Q: The target is a DUF1798 family protein from Staphylococcaceae: MQQLLMQLLNDVLKMVEKYETVKSTGEDYDFYVEVVPFTNDIDQQLKKLVTYEQQVTQLQYMNKQKFDLLISNIESLSVECHFKRTSRKLFNEKVKAVQYDLSYIQRNEQFL

The starting nanobody, numbered sequentially along its chain: EVQLVESGGGLVQPGGSLTLSCAASGFTSSPFFMAWYRQAPGKKRELVAGIFGGGLTYYADSVKGRFTISRDNAKNSVYLQMNSLRAEDTAVYYCAARGRILDLDEEYLYWGQGTLVTVSS

This is the structural model for those sequences.
Amino acid sequence: MQQLLMQLLNDVLKMVEKYETVKSTGEDYDFYVEVVPFTNDIDQQLKKLVTYEQQVTQLQYMNKQKFDLLISNIESLSVECHFKRTSRKLFNEKVKAVQYDLSYIQRNEQFL
Amino acid sequence: EVQLVESGGGLVQPGGSLTLSCAASGFTSSPFFMAWYRQAPGKKRELVAGIFGGGLTYYADSVKGRFTISRDNAKNSVYLQMNSLRAEDTAVYYCAARGRILDLDEEYLYWGQGTLVTVSS
């Protein structure tokens, strides 16, 4: 689980970079070359994270609802980061929430 | 069971308009991605337009400015408004949908049976 959490945290940073790039250049990403492969890779990692639900939801500040929201937020961000139309406020709020949750799980993994 | 049912196909003259509809059922929550694909005789199936749950849209270059995809979450439906139709738009149009990761495999698209659009004088 530790390696998966590190990879997901790095991928969220890639999402932030992709978003700032599309906002700065105004040039849309190619859907088949850029968006689809990236989102497919993230989705494979999310399928792995789902297998840890029982362990993660044992942590004090995690439950099924918060875990499901974490999965859904990462899934949405992986698409949203490619579009200049994505609201900066909503994007940044999701990124902060995801980074907090992943870091919380990572810091508390020793109690699993 | 997931089901997608298309309607609205037919014969139309060049420059005309049609609206395609697709009703989705069997998803636990709103589909993550819904799309229209088309397949002309002798060609591979191609993505025409897609719409994500948050309202972000994608259009193939060949249809930008002429086609508009929209969704109605209350009716679990997706629509394709096709304007300024051309002979090369003649194809069988397929509705496709992908569920959320928590419900379904994201790489696994569900397909409707298709509705024929013919653009001819």
């Amino acid at each position: 689980m530790q390696q998966l959490l590190m990879q997901l945290l790095n991928d969220v940073l890639k999402m932030v970079e992709k978003y700032e790039t599309v906002k700065s250049t105004g040039e849309d990403y190619d859907f088949y070359v850029e968006v689809v492969p990236f989102t497919n890779d993230i989705d494979q990692q999310l399928k792995k994270l789902v297998t840890y639900e029982q362990q993660v939801t044992q942590l004090q500040y995690m439950n099924k609802q918060k875990f499901d929201l974490l999965i859904s937020n990462i899934e949405s961000l992986s698409v949203e980061c490619h579009f200049k139309r994505t609201s900066r406020k909503l994007f940044n709020e999701k990124v902060k929430a995801v980074q907090y949750d992943l870091s919380y799980i990572q810091r508390n993994e020793q109690f699993l | 069971e997931v089901q997608l049912v298309e309607s609205g196909g037919g014969l139309v003259q060049p420059g005309g308009s049609l609206t395609l509809s697709c009703a989705a059922s069997g998803f636990t929550s709103s589909p993550f991605f819904m799309a229209w694909y088309r397949q002309a005789p002798g060609k591979k199936r191609e993505l025409v337009a897609g719409i994500f749950g948050g309202g972000l849209t994608y259009y193939a270059d060949s249809v930008k400015g002429r086609f508009t995809i929209s969704r109605d979450n209350a009716k679990n439906s997706v629509y394709l408004q096709m304007n300024s139709l051309r002979a090369e738009d003649t194809a069988v149009y397929y509705c496709a949908a992908r569920g959320r990761i928590l419900d379904l495999d994201e790489e696994y698209l569900y397909w409707g049976q298709g509705t024929l659009v013919t653009v001819s004088s």

Every structure and change in binding discussed here is computed rather than measured. What does the binder swap R100L do?

A: This mutant is predicted to bind more weakly than the starting design, which stays as the parent. Arg100, in the binder's CDR3, only grazes the target's Ser72 and Glu75, yet with leucine there the nanobody cannot be placed with confidence. A positive charge near Glu75 may matter more than such light contact suggests.

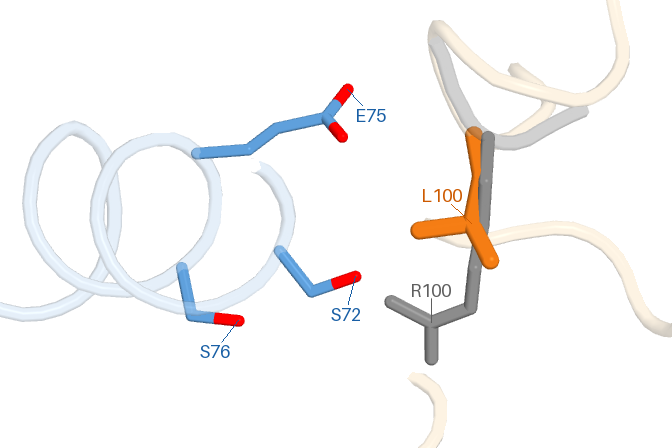
R100L beside the target's Ser72, Glu75 and Ser76, with the old side chain gray, the new one orange and target residues blue. Dashes in these pictures mark polar contacts in a single prediction; some don't hold up in repeat predictions, and the text doesn't count them.

Q: What about R98N, in the same loop?

A: Predicted affinity falls. The parent's Arg98 forms salt bridges with Asp43 and Glu75, both on target helices, while the mutant has no reliable bound structure. Asparagine is short and neutral, so it probably can neither reach across to these acids nor offset their charge.

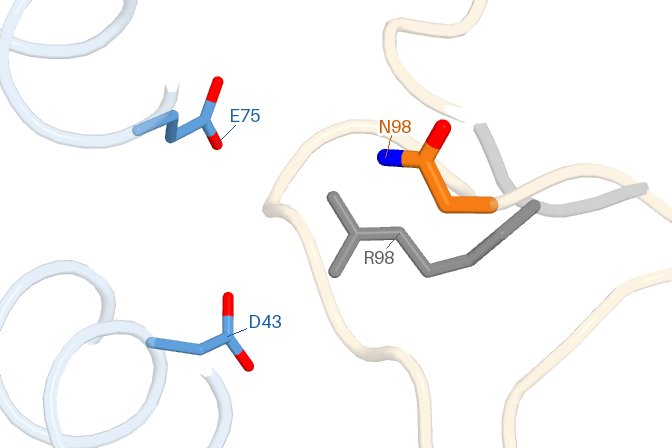
R98N with the target's Asp43 and Glu75.

Q: And with another CDR3 swap alongside it, as R98N/E106N?

A: The calculation disfavors the pair relative to the parent, and the binding mode is again uncertain. Besides giving up the Arg98 salt bridges, this mutant neutralizes binder Glu106, which brushes the target's Lys47. That does not rescue R98N, though the effect of E106N alone is unknown.

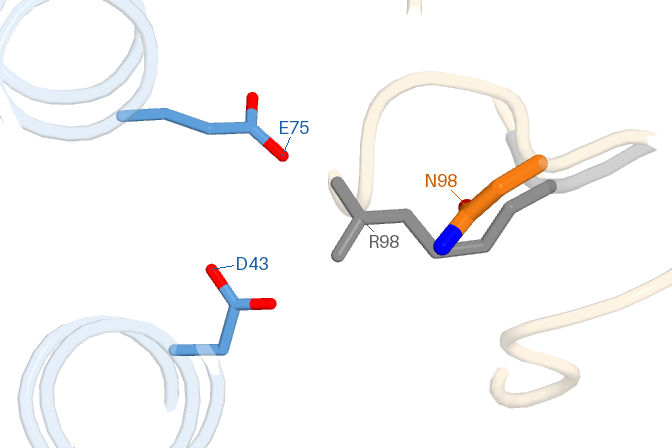
The R98N swap of R98N/E106N, with the target's Asp43 and Glu75.

Q: How does Y58V fare, over in CDR2?

A: It is predicted to bind more tightly and becomes the parent. Binder Tyr58 rests against Phe31 in a target loop. Valine keeps that contact and also meets Phe83 in another target loop. A smaller residue can gain a neighbor, perhaps here because a compact, branched hydrocarbon fits among the target's rings better than another ring does.

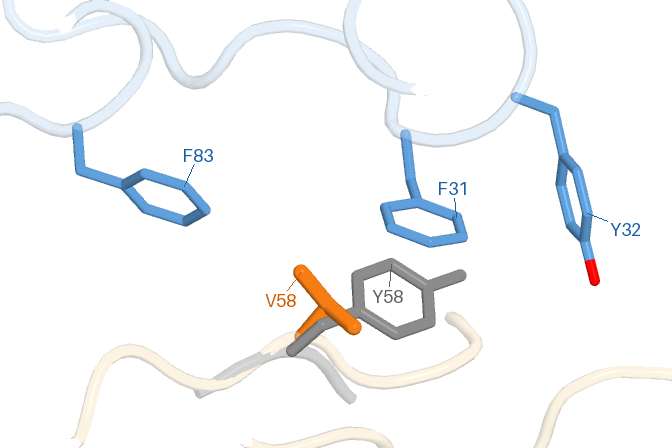
Y58V near the target's Phe31, Tyr32 and Phe83.

Q: What happens with L56W nearby?

A: Predicted affinity drops, so leucine stays. The binder's Leu56 lies against the target's Glu80, Phe83 and Arg85. Tryptophan keeps Glu80 and Phe83 and adds a hydrogen bond to target Thr86, but loses Arg85. The new bond apparently does not repay the packing given up to accommodate a broad, rigid ring.

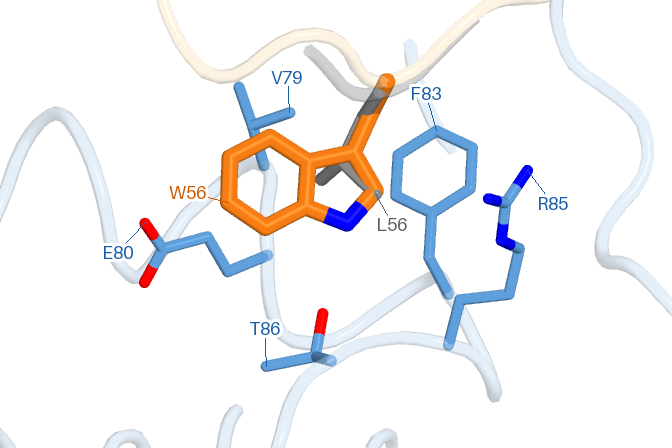
L56W among the target's Glu80, Phe83, Arg85 and Thr86.

Q: Suppose the binder takes V58F?

A: That mutant is disfavored by the calculation. Phenylalanine touches the target's Phe31 but loses the Phe83 contact that valine makes, just like the original tyrosine. Since both aromatics fall behind valine, the likely drawback is the ring itself more than tyrosine's hydroxyl.

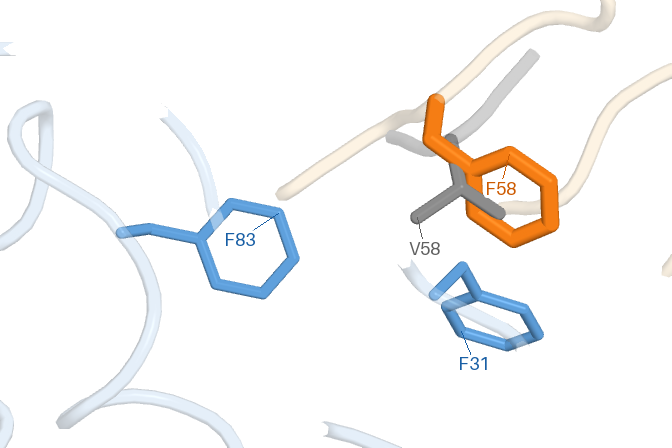
V58F with the target's Phe31 and Phe83.

Q: What does I101F do in CDR3?

A: It is predicted to bind far more weakly. The parent's Ile101 nestles against the target's Asp43, Leu46 and Glu75 and makes a backbone hydrogen bond to Glu75. With phenylalanine, no trustworthy complex emerges. This spot on the target's helices plausibly has room for a branched aliphatic side chain but not for a longer, flat ring.

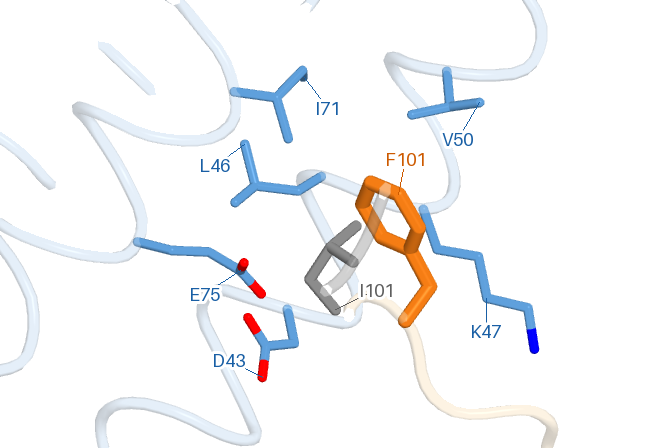
I101F among the target's Asp43, Leu46, Lys47, Ile71 and Glu75.

Q: And F32P, in CDR1?

A: Predicted affinity falls sharply. Binder Phe32 covers Glu75 and Val79 along a target helix, and the proline mutant cannot be positioned reliably. Proline offers much less packing surface, restricts the backbone and lacks an amide hydrogen, so it may cost both the contact and the shape of the loop.

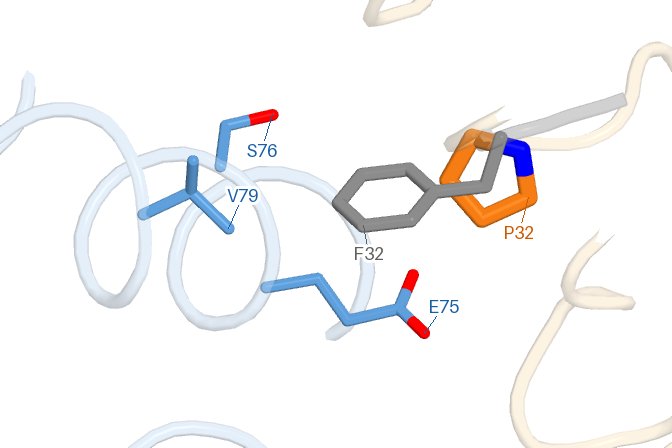
F32P beside the target's Glu75, Ser76 and Val79.

Q: What about the next residue along, with F33Y?

A: The calculation disfavors it. Binder residue 33 leans on the target's Phe31 as either phenylalanine or tyrosine, and in the mutant the binder's Phe52 gains contact with Phe31 as well. These contacts do not explain the result.

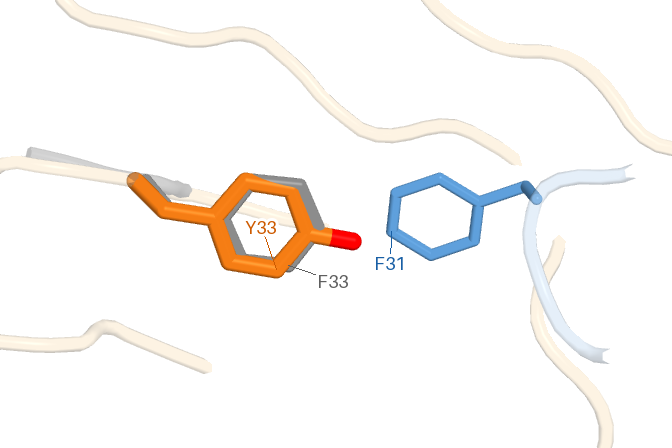
F33Y with the target's Phe31.

Q: How does the same chemical change play out as F32Y?

A: This mutant is predicted to bind more weakly. The parent's Phe32 contacts the target's Glu75 and Val79, whereas tyrosine keeps only Val79. The added hydroxyl may shift the ring away from Glu75, with no new hydrogen bond to compensate.

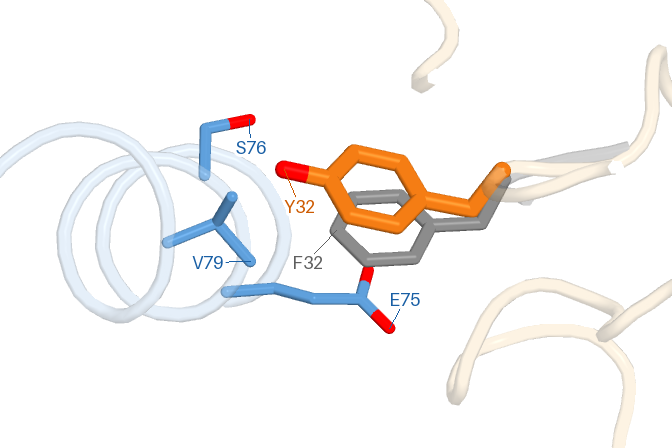
F32Y beside the target's Glu75, Ser76 and Val79.

Q: What if CDR2 and CDR3 change together, as L56Y/R100I?

A: Predicted affinity falls a long way, and the mutant has no dependable placement. It replaces Leu56, which sits against the target's Glu80, Phe83 and Arg85, and Arg100, which skims Glu75. A ring at binder position 56 and a hydrocarbon at 100 each resemble an earlier disfavored swap, but the loss cannot be divided between them.

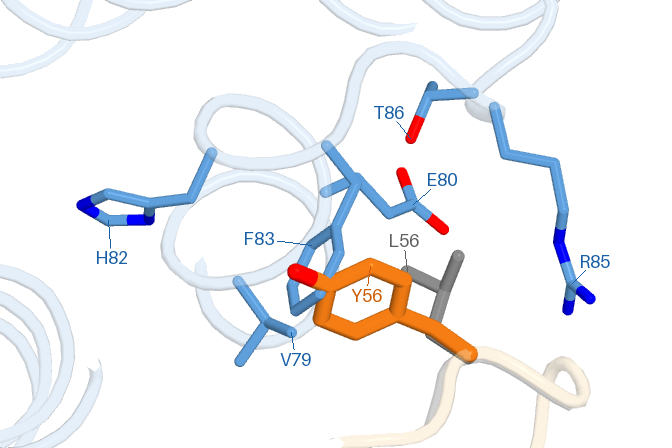
The L56Y swap of L56Y/R100I, laid onto the parent's pose near the target's Glu80, Phe83, Arg85 and Thr86.

Q: And R100Y alone?

A: It is strongly disfavored by the calculation. The parent's Arg100 makes only glancing contact with the target's Glu75, but tyrosine leaves the whole binding mode in doubt. As with leucine, losing the positive charge near an acidic surface is a plausible cause, and the rigid ring may add a problem of fit.

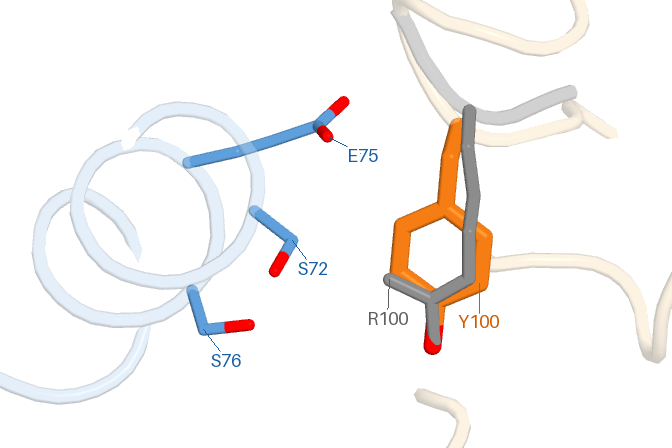
R100Y near the target's Ser72, Glu75 and Ser76.

Q: What comes of R98K/L102I, both in CDR3?

A: Predicted affinity rises, and both swaps join Y58V in the parent. Lys98 keeps arginine's salt bridges to the target's Asp43 and Glu75, and Ile102 keeps leucine's packing against the target's Asp68 and Ile71. Elsewhere, binder Leu104 now reaches target Val50. The loop may settle more closely while preserving its charge and hydrophobic character, though neither swap can be credited separately.

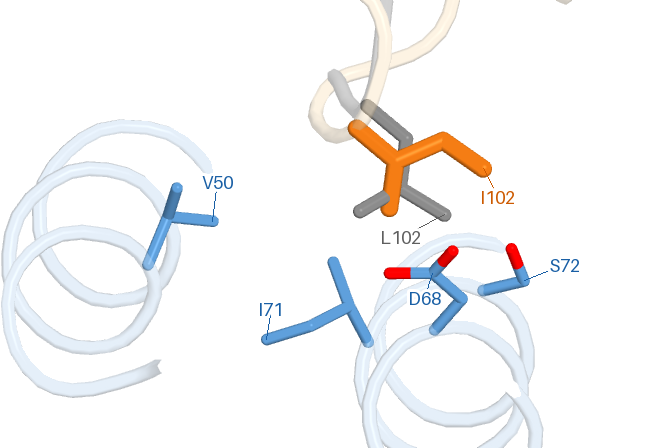
The L102I swap of R98K/L102I, with the target's Val50, Asp68, Ile71 and Ser72.

Q: Back in CDR1, what does F33L do?

A: The mutant is predicted to bind much more weakly. In this parent Phe33 only brushes the target's Phe31, yet leucine yields no convincing bound arrangement. So faint a contact does not account for so large a loss. The ring might help support the binder's own loops, but that is conjecture.

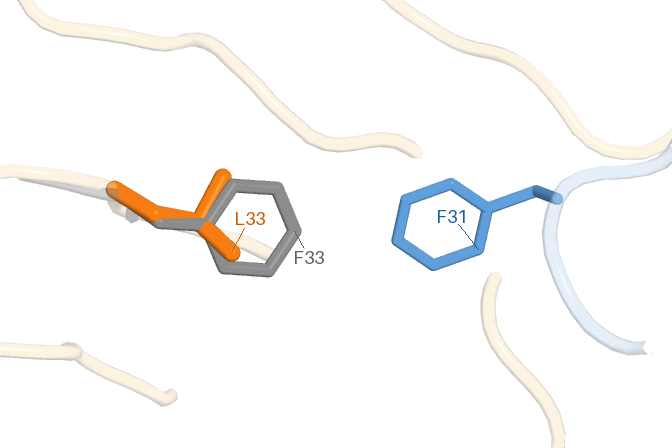
F33L with the target's Phe31.

Q: How about F52Y, in CDR2?

A: The calculation favors it, so it is carried into the parent. Binder residue 52 sits against the target's Val79 before and after, and no new hydrogen bond to the target appears. The contacts leave the gain unexplained, although a hydroxyl could suit a ring edge that faces water.

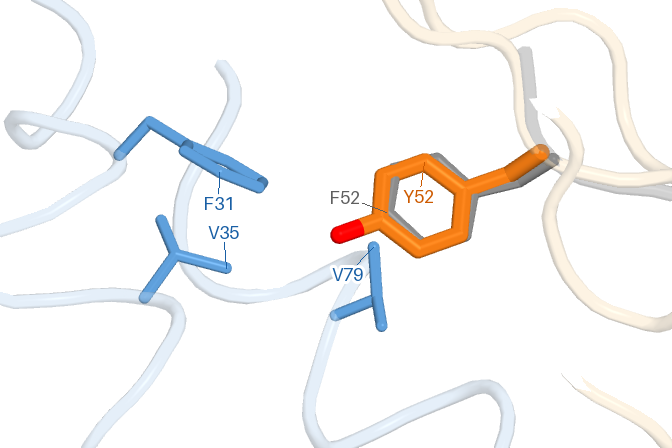
F52Y near the target's Phe31, Val35 and Val79.

Q: What does R100K do?

A: Predicted affinity is essentially unchanged, and the parent keeps arginine. Both side chains just graze the target's Glu75. Since lysine is tolerated where leucine and tyrosine are not, a flexible, positively charged side chain seems to be what counts at binder position 100.

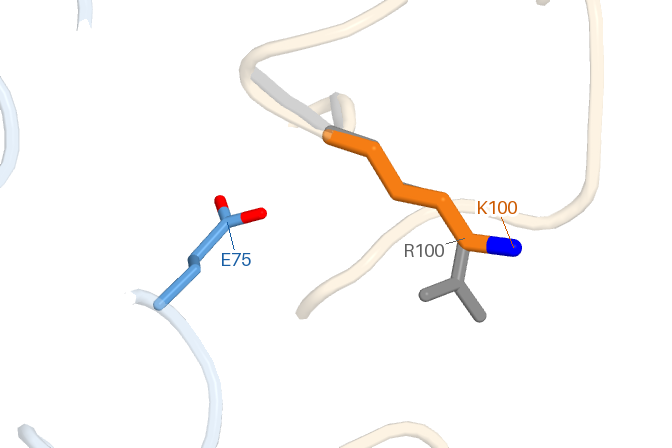
R100K with the target's Glu75.

Q: How does F32P behave in the current parent?

A: It is again predicted to bind far more weakly. Binder Phe32 now lies across the target's Glu75, Ser76 and Val79, while proline scarcely reaches Glu75. The backbone hydrogen bond from binder Ile101 to Glu75 also disappears, suggesting that a change in CDR1 can unsettle CDR3 where both meet the same target residue.

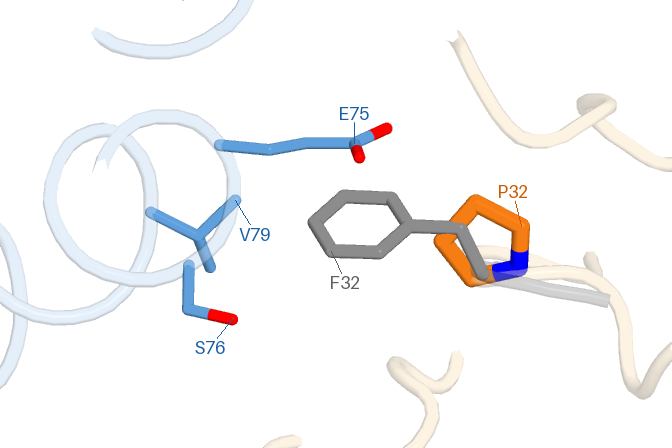
F32P in the current parent, beside the target's Glu75, Ser76 and Val79.

Q: And L56I, in CDR2?

A: This mutant is predicted to bind more tightly and becomes the parent. Isoleucine touches the same target residues as leucine, Glu80, Phe83 and Arg85, so the contacts alone do not show why. Branching closer to the backbone may improve the fit or steady the loop without the bulk of a ring.

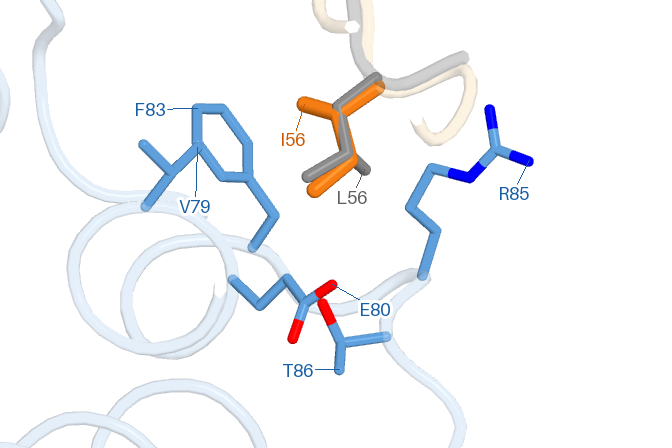
L56I among the target's Val79, Glu80, Phe83 and Arg85.

Q: Which design comes out best overall?

A: The one carrying F52Y/L56I/Y58V/R98K/L102I, which is predicted to bind far more tightly than the start and has a confidently modelled interface. Its sequence is: EVQLVESGGGLVQPGGSLTLSCAASGFTSSPFFMAWYRQAPGKKRELVAGIYGGGITVYADSVKGRFTISRDNAKNSVYLQMNSLRAEDTAVYYCAAKGRIIDLDEEYLYWGQGTLVTVSS

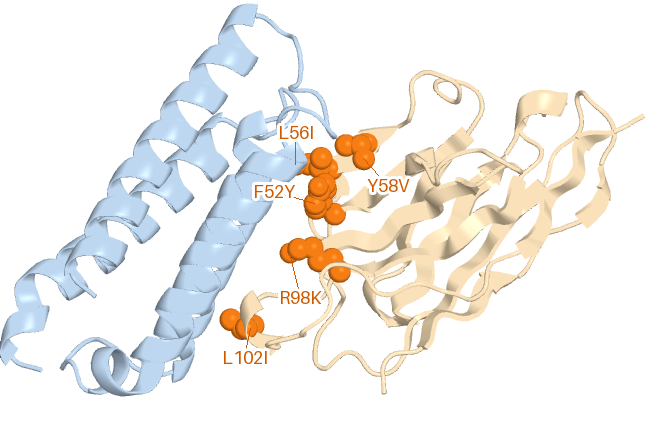
The whole final complex, with the target pale blue, the binder pale orange and the side chains that differ from the start as orange spheres.

Q: What does this target want from a binder?

A: On the target's helices, the predictions favor positive charge combined with closely fitted hydrophobic residues. Binder position 98 bridges the target's Asp43 and Glu75 as lysine or arginine. Either also serves at 100, where the final design's arginine hydrogen bonds to target Ser72. Binder Ile101 fits against Asp43, Leu46, Lys47, Ile71 and Glu75 and holds Glu75 through its backbone, while Ile102, favored together with Lys98, covers the target's Asp68 and Ile71.

Around the target's loops, the calculation prefers compact, branched side chains in CDR2, with Ile56 against Glu80, Phe83 and Arg85, and Val58 against Phe31 and Phe83. Rings are favored at other binder positions: phenylalanine at 32 and tyrosine at 52, both on target Val79, and phenylalanine at 33, by target Phe31. The binder's Leu47, Gly55 and Tyr108 add modelled hydrogen bonds to the target's Tyr32, Arg85 and Asn40 respectively, though no swap probes them.

The predictions argue against removing the binder's positive charge at 98 or 100, putting bulky aromatics at 56, 58 or 101, and replacing Phe32 or Phe33, even with tyrosine.